The surface that the binder covers on the target, the UPF0342 protein FD15_GL001692 from Lactobacillaceae, is almost entirely helical. Phenylalanine, isoleucine and methionine side chains form a hydrophobic patch, bordered by glutamines and by charged residues of both signs. The binder is a 63-residue minibinder that lays two helices against this surface, with the first making most of the contacts.

Target sequence: MINIYDYANQLEQNLRQTEEYQELKKAYADVKADENSYKEFKKFQEAQMEFQNKQAKGELTDSDVDKIKSLGEKIEKKKVIMTLMEKERKLAQVMDEINKIMFKPVNELYQD

Starting binder sequence: SPSPAEKANQELKLRIEFFETALELHKVDKAPDAGSPEGRRRMRELIRRLVEIDEEANEVAAQ

Predicted structure:
Amino acid sequence: MINIYDYANQLEQNLRQTEEYQELKKAYADVKADENSYKEFKKFQEAQMEFQNKQAKGELTDSDVDKIKSLGEKIEKKKVIMTLMEKERKLAQVMDEINKIMFKPVNELYQD
Amino acid sequence: SPSPAEKANQELKLRIEFFETALELHKVDKAPDAGSPEGRRRMRELIRRLVEIDEEANEVAAQ
């Protein structure tokens, strides 16, 4: 009998050794090591959550959009944050491909 | 229905898209043609996309 969870655990171990994962890990460490960049990264995350909450309540104003523009400008100037986002995008692409492989049997089943 | 891993990846991609849309919004705001009809239309489209990204993020979180 095949235990698919043994293979899933092996995949998780191999993912840790990919360039995409290792580069993401390093990029996040670099952001955390630069105190000013880390603070700006956290401010942007907080502003994004606030924007989302206000949008859900129908309370968005032009001031909220201006805040996002201003934080985008500050973050664009932080190379370590820009690098982090690039590495996150690359890892998300790897996860997309893994997901496609995992769902092939289900997708093939429903193809008529 | 999406797996927990698929949901987590969707949430990551939406956060990245929000960030990239915010950068584009700043870029368009500083462009020489920002005040033109085309520039203003592009700004409105980017603001609408920020809202759409948040709406999709809320839907993914509720799954």

Every structure and binding effect described here is computed, and none is measured. Each round mutates the best design so far, initially the starting binder, and compares the variant with it.

Round 1 makes I16K and H26T in the binder's first helix, where Ile16 lies against target Glu88 and Arg89, and His26 touches target Glu73 and hydrogen-bonds to Glu76. The predicted effect on binding is unfavorable. Thr26 contacts target Lys69, Gly72 and Glu73 without the hydrogen bond, while Lys16 brings a positive charge close to target Arg89. Repulsion is a plausible cause, although the two mutations are not separated.

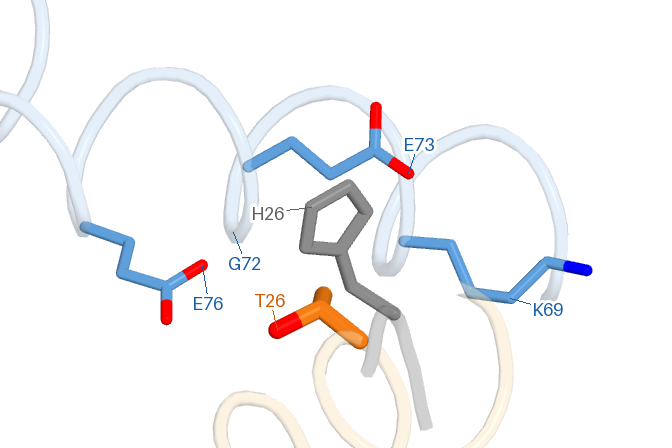
H26T, with the old side chain in gray, the new one in orange, and target Lys69, Gly72, Glu73 and Glu76 in blue. These views use one predicted model apiece and draw its polar contacts as dashes; the text follows the consensus of the predictions, so the two can differ.

Round 2 pairs N9H with H26M. Binder Asn9, early in the first helix, touches target Ala92 and Met95 and hydrogen-bonds to Asp96 and the Ala92 backbone. Set against the starting design, the variant is predicted to be a roughly equivalent binder and is not kept. His9 retains the bond to target Asp96, Met26 rests on target Glu73 and Glu76, and binder Lys30 gains a salt bridge to Glu73. The hydrogen bond made by His26 therefore appears replaceable.

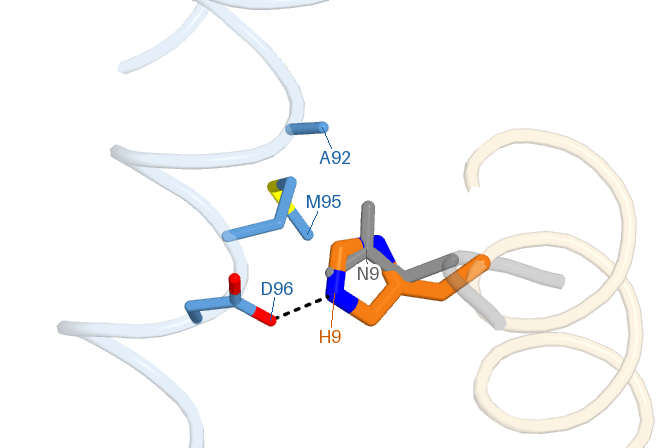
N9H beside target Ala92, Met95 and Asp96.

Round 3 combines N9D with L23E, replacing a first-helix leucine that sits against target Gly72, Glu76 and Met82. In this binder, the pair sharply reduces predicted binding, and no reliable bound arrangement emerges. Both new carboxylates would lie near acidic target residues, Asp96 and Glu76, so repulsion and lost hydrophobic contact may each contribute.

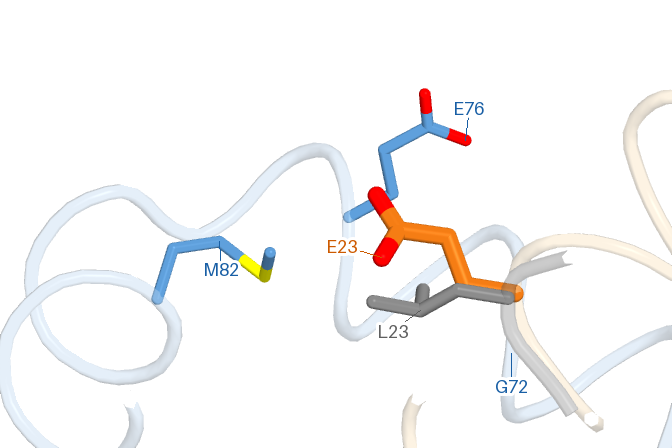
L23E with target Gly72, Glu76 and Met82.

Round 4 makes I16K and H26D, again changing the residues that face target Glu88 and Arg89, and Glu73 and Glu76, respectively. The computed effect is strongly unfavorable, and the binder cannot be placed with confidence. Because the loss exceeds that of round 1, aspartate seems less suitable than threonine at position 26, probably owing to the neighboring target glutamates.

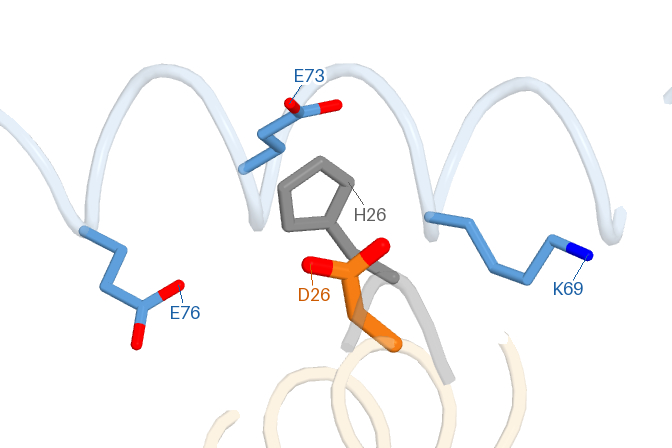
H26D near target Lys69, Glu73 and Glu76.

Round 5 introduces F18Q and F19I in the middle of the first helix. Binder Phe18 contacts target Phe44, Gln48, Phe51 and Ile68, while Phe19 contacts target Phe44, Ile75, Ile81, Met82 and Met85. The variant is expected to be a far weaker binder than the starting design, and its position on the target is uncertain. Removing both rings probably strips packing from the hydrophobic patch, but their separate shares are unresolved here.

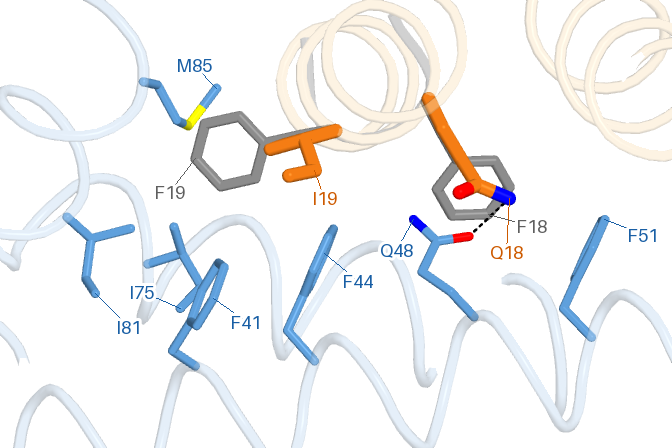
F18Q and F19I among target residues including Phe44, Phe51, Ile75 and Met85.

Round 6 moves to the second helix with L50M and E55Q. Binder Leu50 rests on target Phe51, and Glu55 only grazes target Gln55. These mutations do not appreciably alter modelled binding and are not carried forward. Met50 and the new glutamine make the same contacts as their predecessors, as might be expected of conservative substitutions.

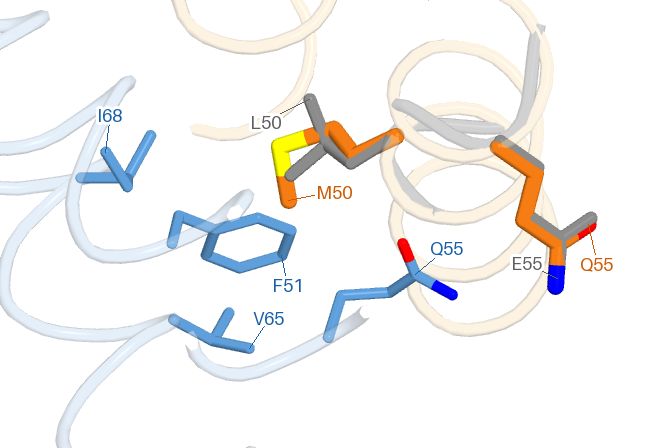
L50M and E55Q with target Phe51, Gln55, Val65 and Ile68.

Round 7 makes E6Y and F18S. Binder Glu6 touches target Asn99 at one end of the interface, whereas Phe18 occupies the hydrophobic patch. The prediction is strongly unfavorable, with no dependable model of the complex. Serine is too small and polar to fill the space of a phenyl ring, and the parallel with round 5 suggests that losing Phe18 is costly, although neither round isolates it.

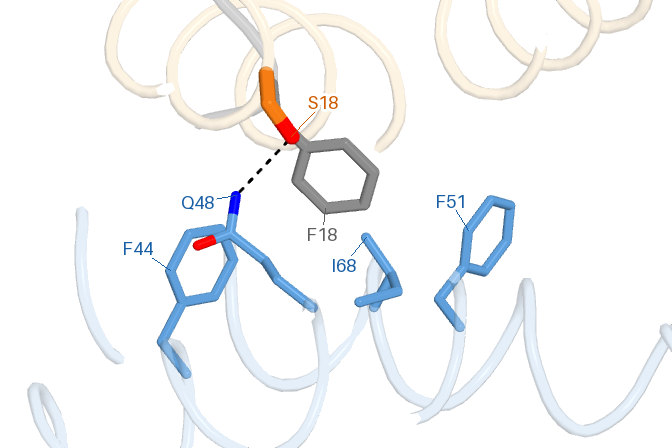
F18S facing target Phe44, Gln48, Phe51 and Ile68.

Round 8 tests F18Y, A22V and E55A. Binder Ala22 lies one helical turn beyond Phe18, and both touch target Phe44. Compared with the starting design, this variant is a weaker binder in the calculation. Tyr18 keeps target Phe44 and Gln48 but loses Phe51 and Ile68, Val22 reaches target Ile68, and Ala55 makes no lasting contact. The added hydroxyl or the bulkier valine may displace the ring.

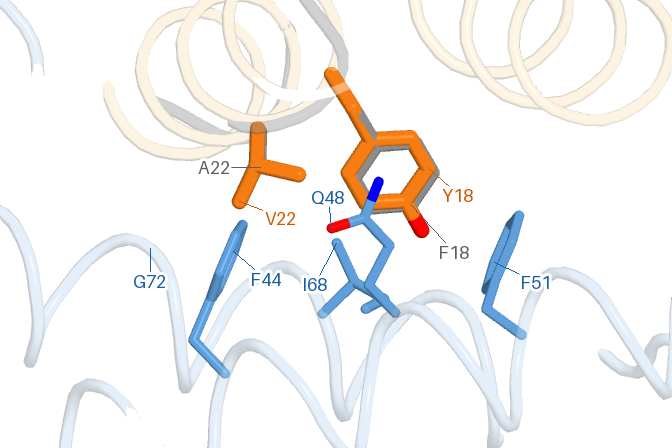
F18Y and A22V with target Phe44, Gln48, Phe51, Ile68 and Gly72.

Round 9 repeats F18Y with E55R, at the position that skims target Gln55, and leaves Ala22 intact. The pair reduces predicted binding. Tyr18 touches target Phe44, Gln48 and Phe51 but again misses Ile68, while Arg55 remains peripheral. The shared tyrosine is the likeliest cause in both rounds, perhaps because its hydroxyl is poorly accommodated in a largely nonpolar site.

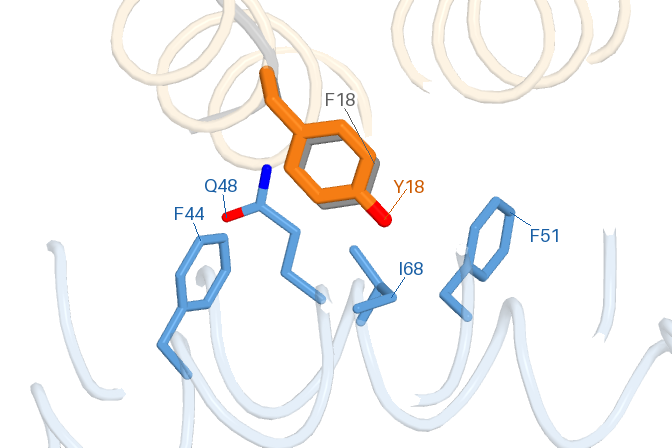
F18Y beside target Phe44, Gln48, Phe51 and Ile68.

Round 10 makes E20K and E55V. Binder Glu20, in the first helix, forms a salt bridge with target Arg89, while Glu55 hardly engages the target. The modelled effect is unfavorable. Lys20 finds no stable partner and Val55 stays at the margin, so the charge reversal and lost salt bridge offer the simplest explanation.

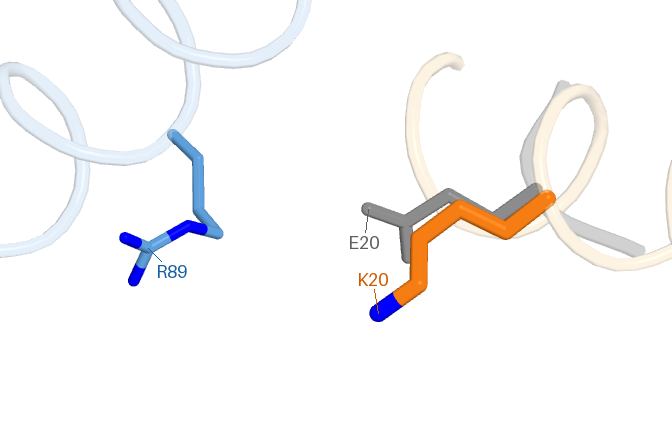
E20K and target Arg89.

Round 11 combines E6A, N9I and L25D along the first helix. The original residues contact target Asn99, the region around Met95, and Lys69, respectively. The variant is predicted to bind more weakly than the starting design. Its placement is too uncertain for contacts to explain the loss or assign it to one mutation.

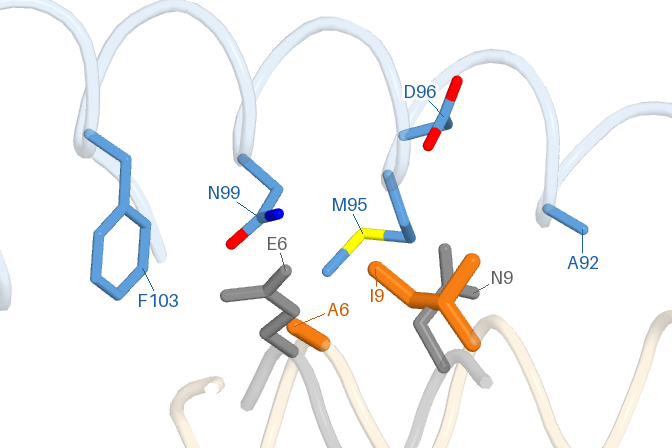
N9I and E6A near target Ala92, Met95, Asp96, Asn99 and Phe103.

Round 12 introduces I16T, E20D and A22Y, changing two binder residues that meet target Arg89 and the alanine that meets target Phe44. Together they greatly reduce computed binding and leave no trustworthy bound structure. Tyrosine may be too large for the alanine's space, and the shorter aspartate may reach Arg89 less easily, but neither effect is isolated.

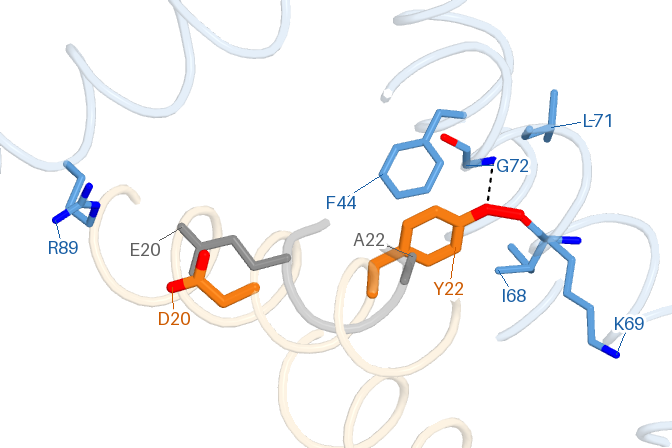
A22Y and E20D with target residues including Phe44, Ile68, Gly72 and Arg89.

Round 13 makes N9F and L12F. Binder Asn9 hydrogen-bonds to target Ala92 and Asp96, and Leu12, a turn away, touches target Glu88. The predicted effect is favorable, and this variant becomes the best design so far. Phe9 lies against target Ala92 and Met95, and Phe12 spans target Glu88 and Ala92. Broader nonpolar coverage of this helix apparently outweighs the lost hydrogen bonds, though neither ring can be credited alone.

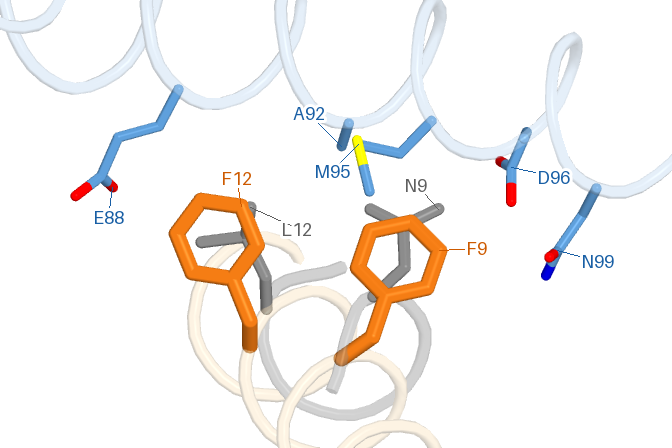
N9F and L12F with target Glu88, Ala92, Met95, Asp96 and Asn99.

Round 14 adds R15S, D29Y and L50A to that design. In the first helix, Arg15 touches target Gln48 and Asp29 forms a salt bridge with target Lys69; in the second, Leu50 meets target Phe51. Against the best design so far, the variant is expected to be a much weaker binder. Ser15 loses steady contact, Tyr29 touches the lysine without pairing with its charge, and Ala50 scarcely reaches the phenylalanine. Any of these losses could contribute.

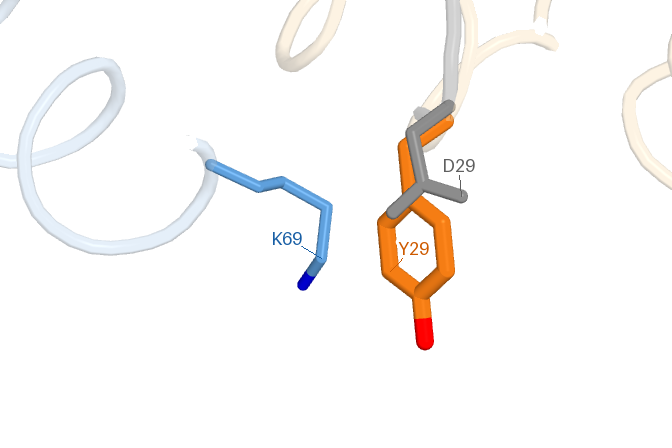
D29Y beside target Lys69.

Round 15 applies F19Q, H26M and K27R to the round 13 design. There, binder Phe19 contacts target Phe44, Ile75, Ile81 and Met85, His26 hydrogen-bonds to target Glu76, and Lys27 only brushes that glutamate. The combination boosts predicted binding, and all three mutations are carried forward.

Gln19 stays against target Phe44 and Met85 and adds a hydrogen bond to Glu88. Met26 extends across target Lys69, Gly72, Glu73 and Glu76, while binder Arg27 and Lys30 form salt bridges with Glu76 and Glu73, respectively. The new polar pairings plausibly account for the gain as a group. The tolerance of glutamine also shows that position 19 need not be aromatic in this setting.

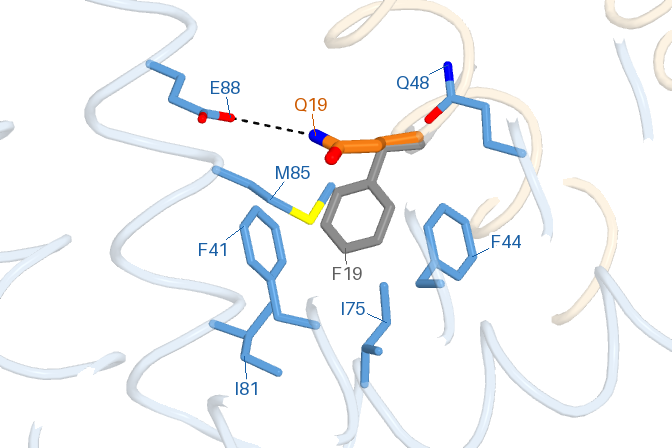
F19Q among target residues including Phe44, Ile75, Met85 and Glu88.

Round 16 makes D54F and N58M in the second helix. Binder Asp54 contacts target Phe51, Gln52 and Gln55 and hydrogen-bonds to the Gln52 backbone, while Asn58 hydrogen-bonds to both glutamines. Essentially no effect on binding is predicted, so the round 15 design stands. Phe54 additionally reaches target Leu60 and Ile68, and Met58 touches target Gln52 and Ala56. The extra packing may simply offset the hydrogen bonds given up.

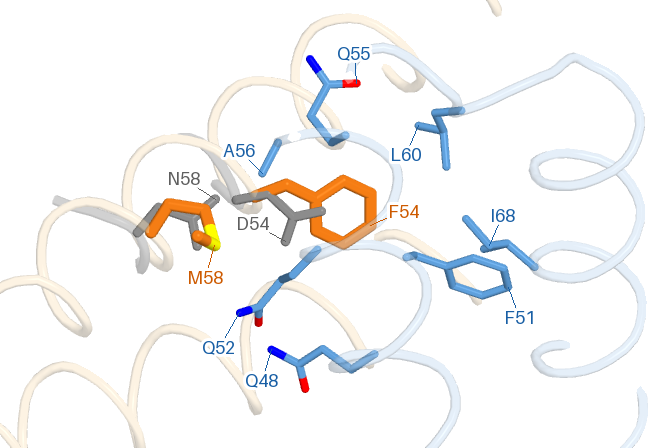
D54F and N58M with target residues including Phe51, Gln52, Ala56 and Leu60.

Round 17 tests D54S and E55R, replacing the same aspartate and the adjacent glutamate that grazes target Gln55. Set against the best design so far, the variant is modelled as a stronger binder and is kept. Ser54 still touches target Phe51, Gln52 and Gln55, and Arg55 now lies against Gln55. Binder Val51 shifts onto target Phe51, Ala57 meets target Gln52, and Asn58 gains a hydrogen bond to that residue's backbone.

A smaller side chain and less negative charge may let the second helix settle more closely. E55R also appeared in round 9, where it made little contact, so any benefit from it may depend on the surrounding sequence.

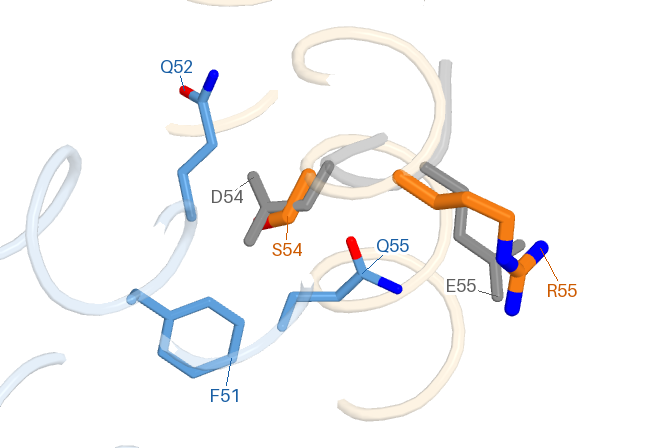
D54S and E55R with target Phe51, Gln52 and Gln55.

The round 17 design is the best overall, carrying N9F, L12F, F19Q, H26M, K27R, D54S and E55R. It is predicted to bind far better than the starting design, and its interface is modelled with confidence.

Final binder sequence: SPSPAEKAFQEFKLRIEFQETALELMRVDKAPDAGSPEGRRRMRELIRRLVEISREANEVAAQ

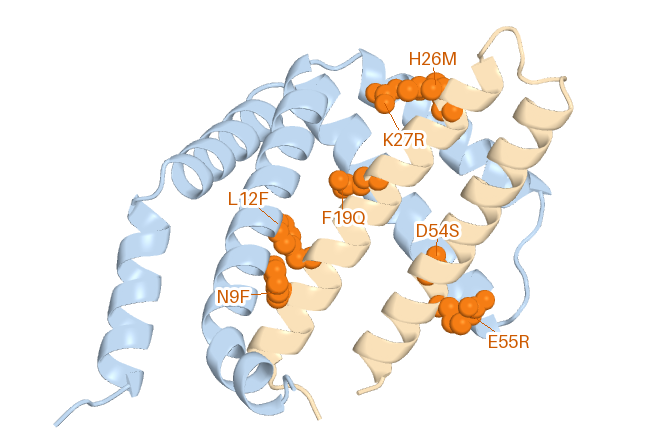
The whole final complex, with the target in pale blue, the binder in pale orange, and side chains that differ from the start as orange spheres.

The predictions favor a binder whose first helix supplies a hydrophobic center flanked by matching charges. At that center, Phe18 covers target Phe44, Phe51 and Ile68, supported by a small residue at position 22 and leucine at 23. Aromatic rings at positions 9 and 12, tested together, suit the surface around target Ala92 and Met95. Glutamine at 19, methionine at 26 and arginine at 27 are likewise favored as a set. In the best model, binder Lys13, Arg15, Arg27 and Lys30 pair with target Asp96, Glu88, Glu76 and Glu73, respectively, and binder Glu20 and Asp29 pair with target Arg89 and Lys69.

On the second helix, the predictions favor leucine or methionine at position 50 against target Phe51, with Ser54, Arg55 and Asn58 along the target's glutamines, where larger hydrophobic residues at 54 and 58 bring no net gain. Although the evidence comes from combined mutations, the predictions argue against replacing Phe18, even with tyrosine, enlarging position 22, or shrinking position 50. They also disfavor positive charge at 16 or 20, negative charge at 9, 23 or 26, and removal of the acidic side chain at 29.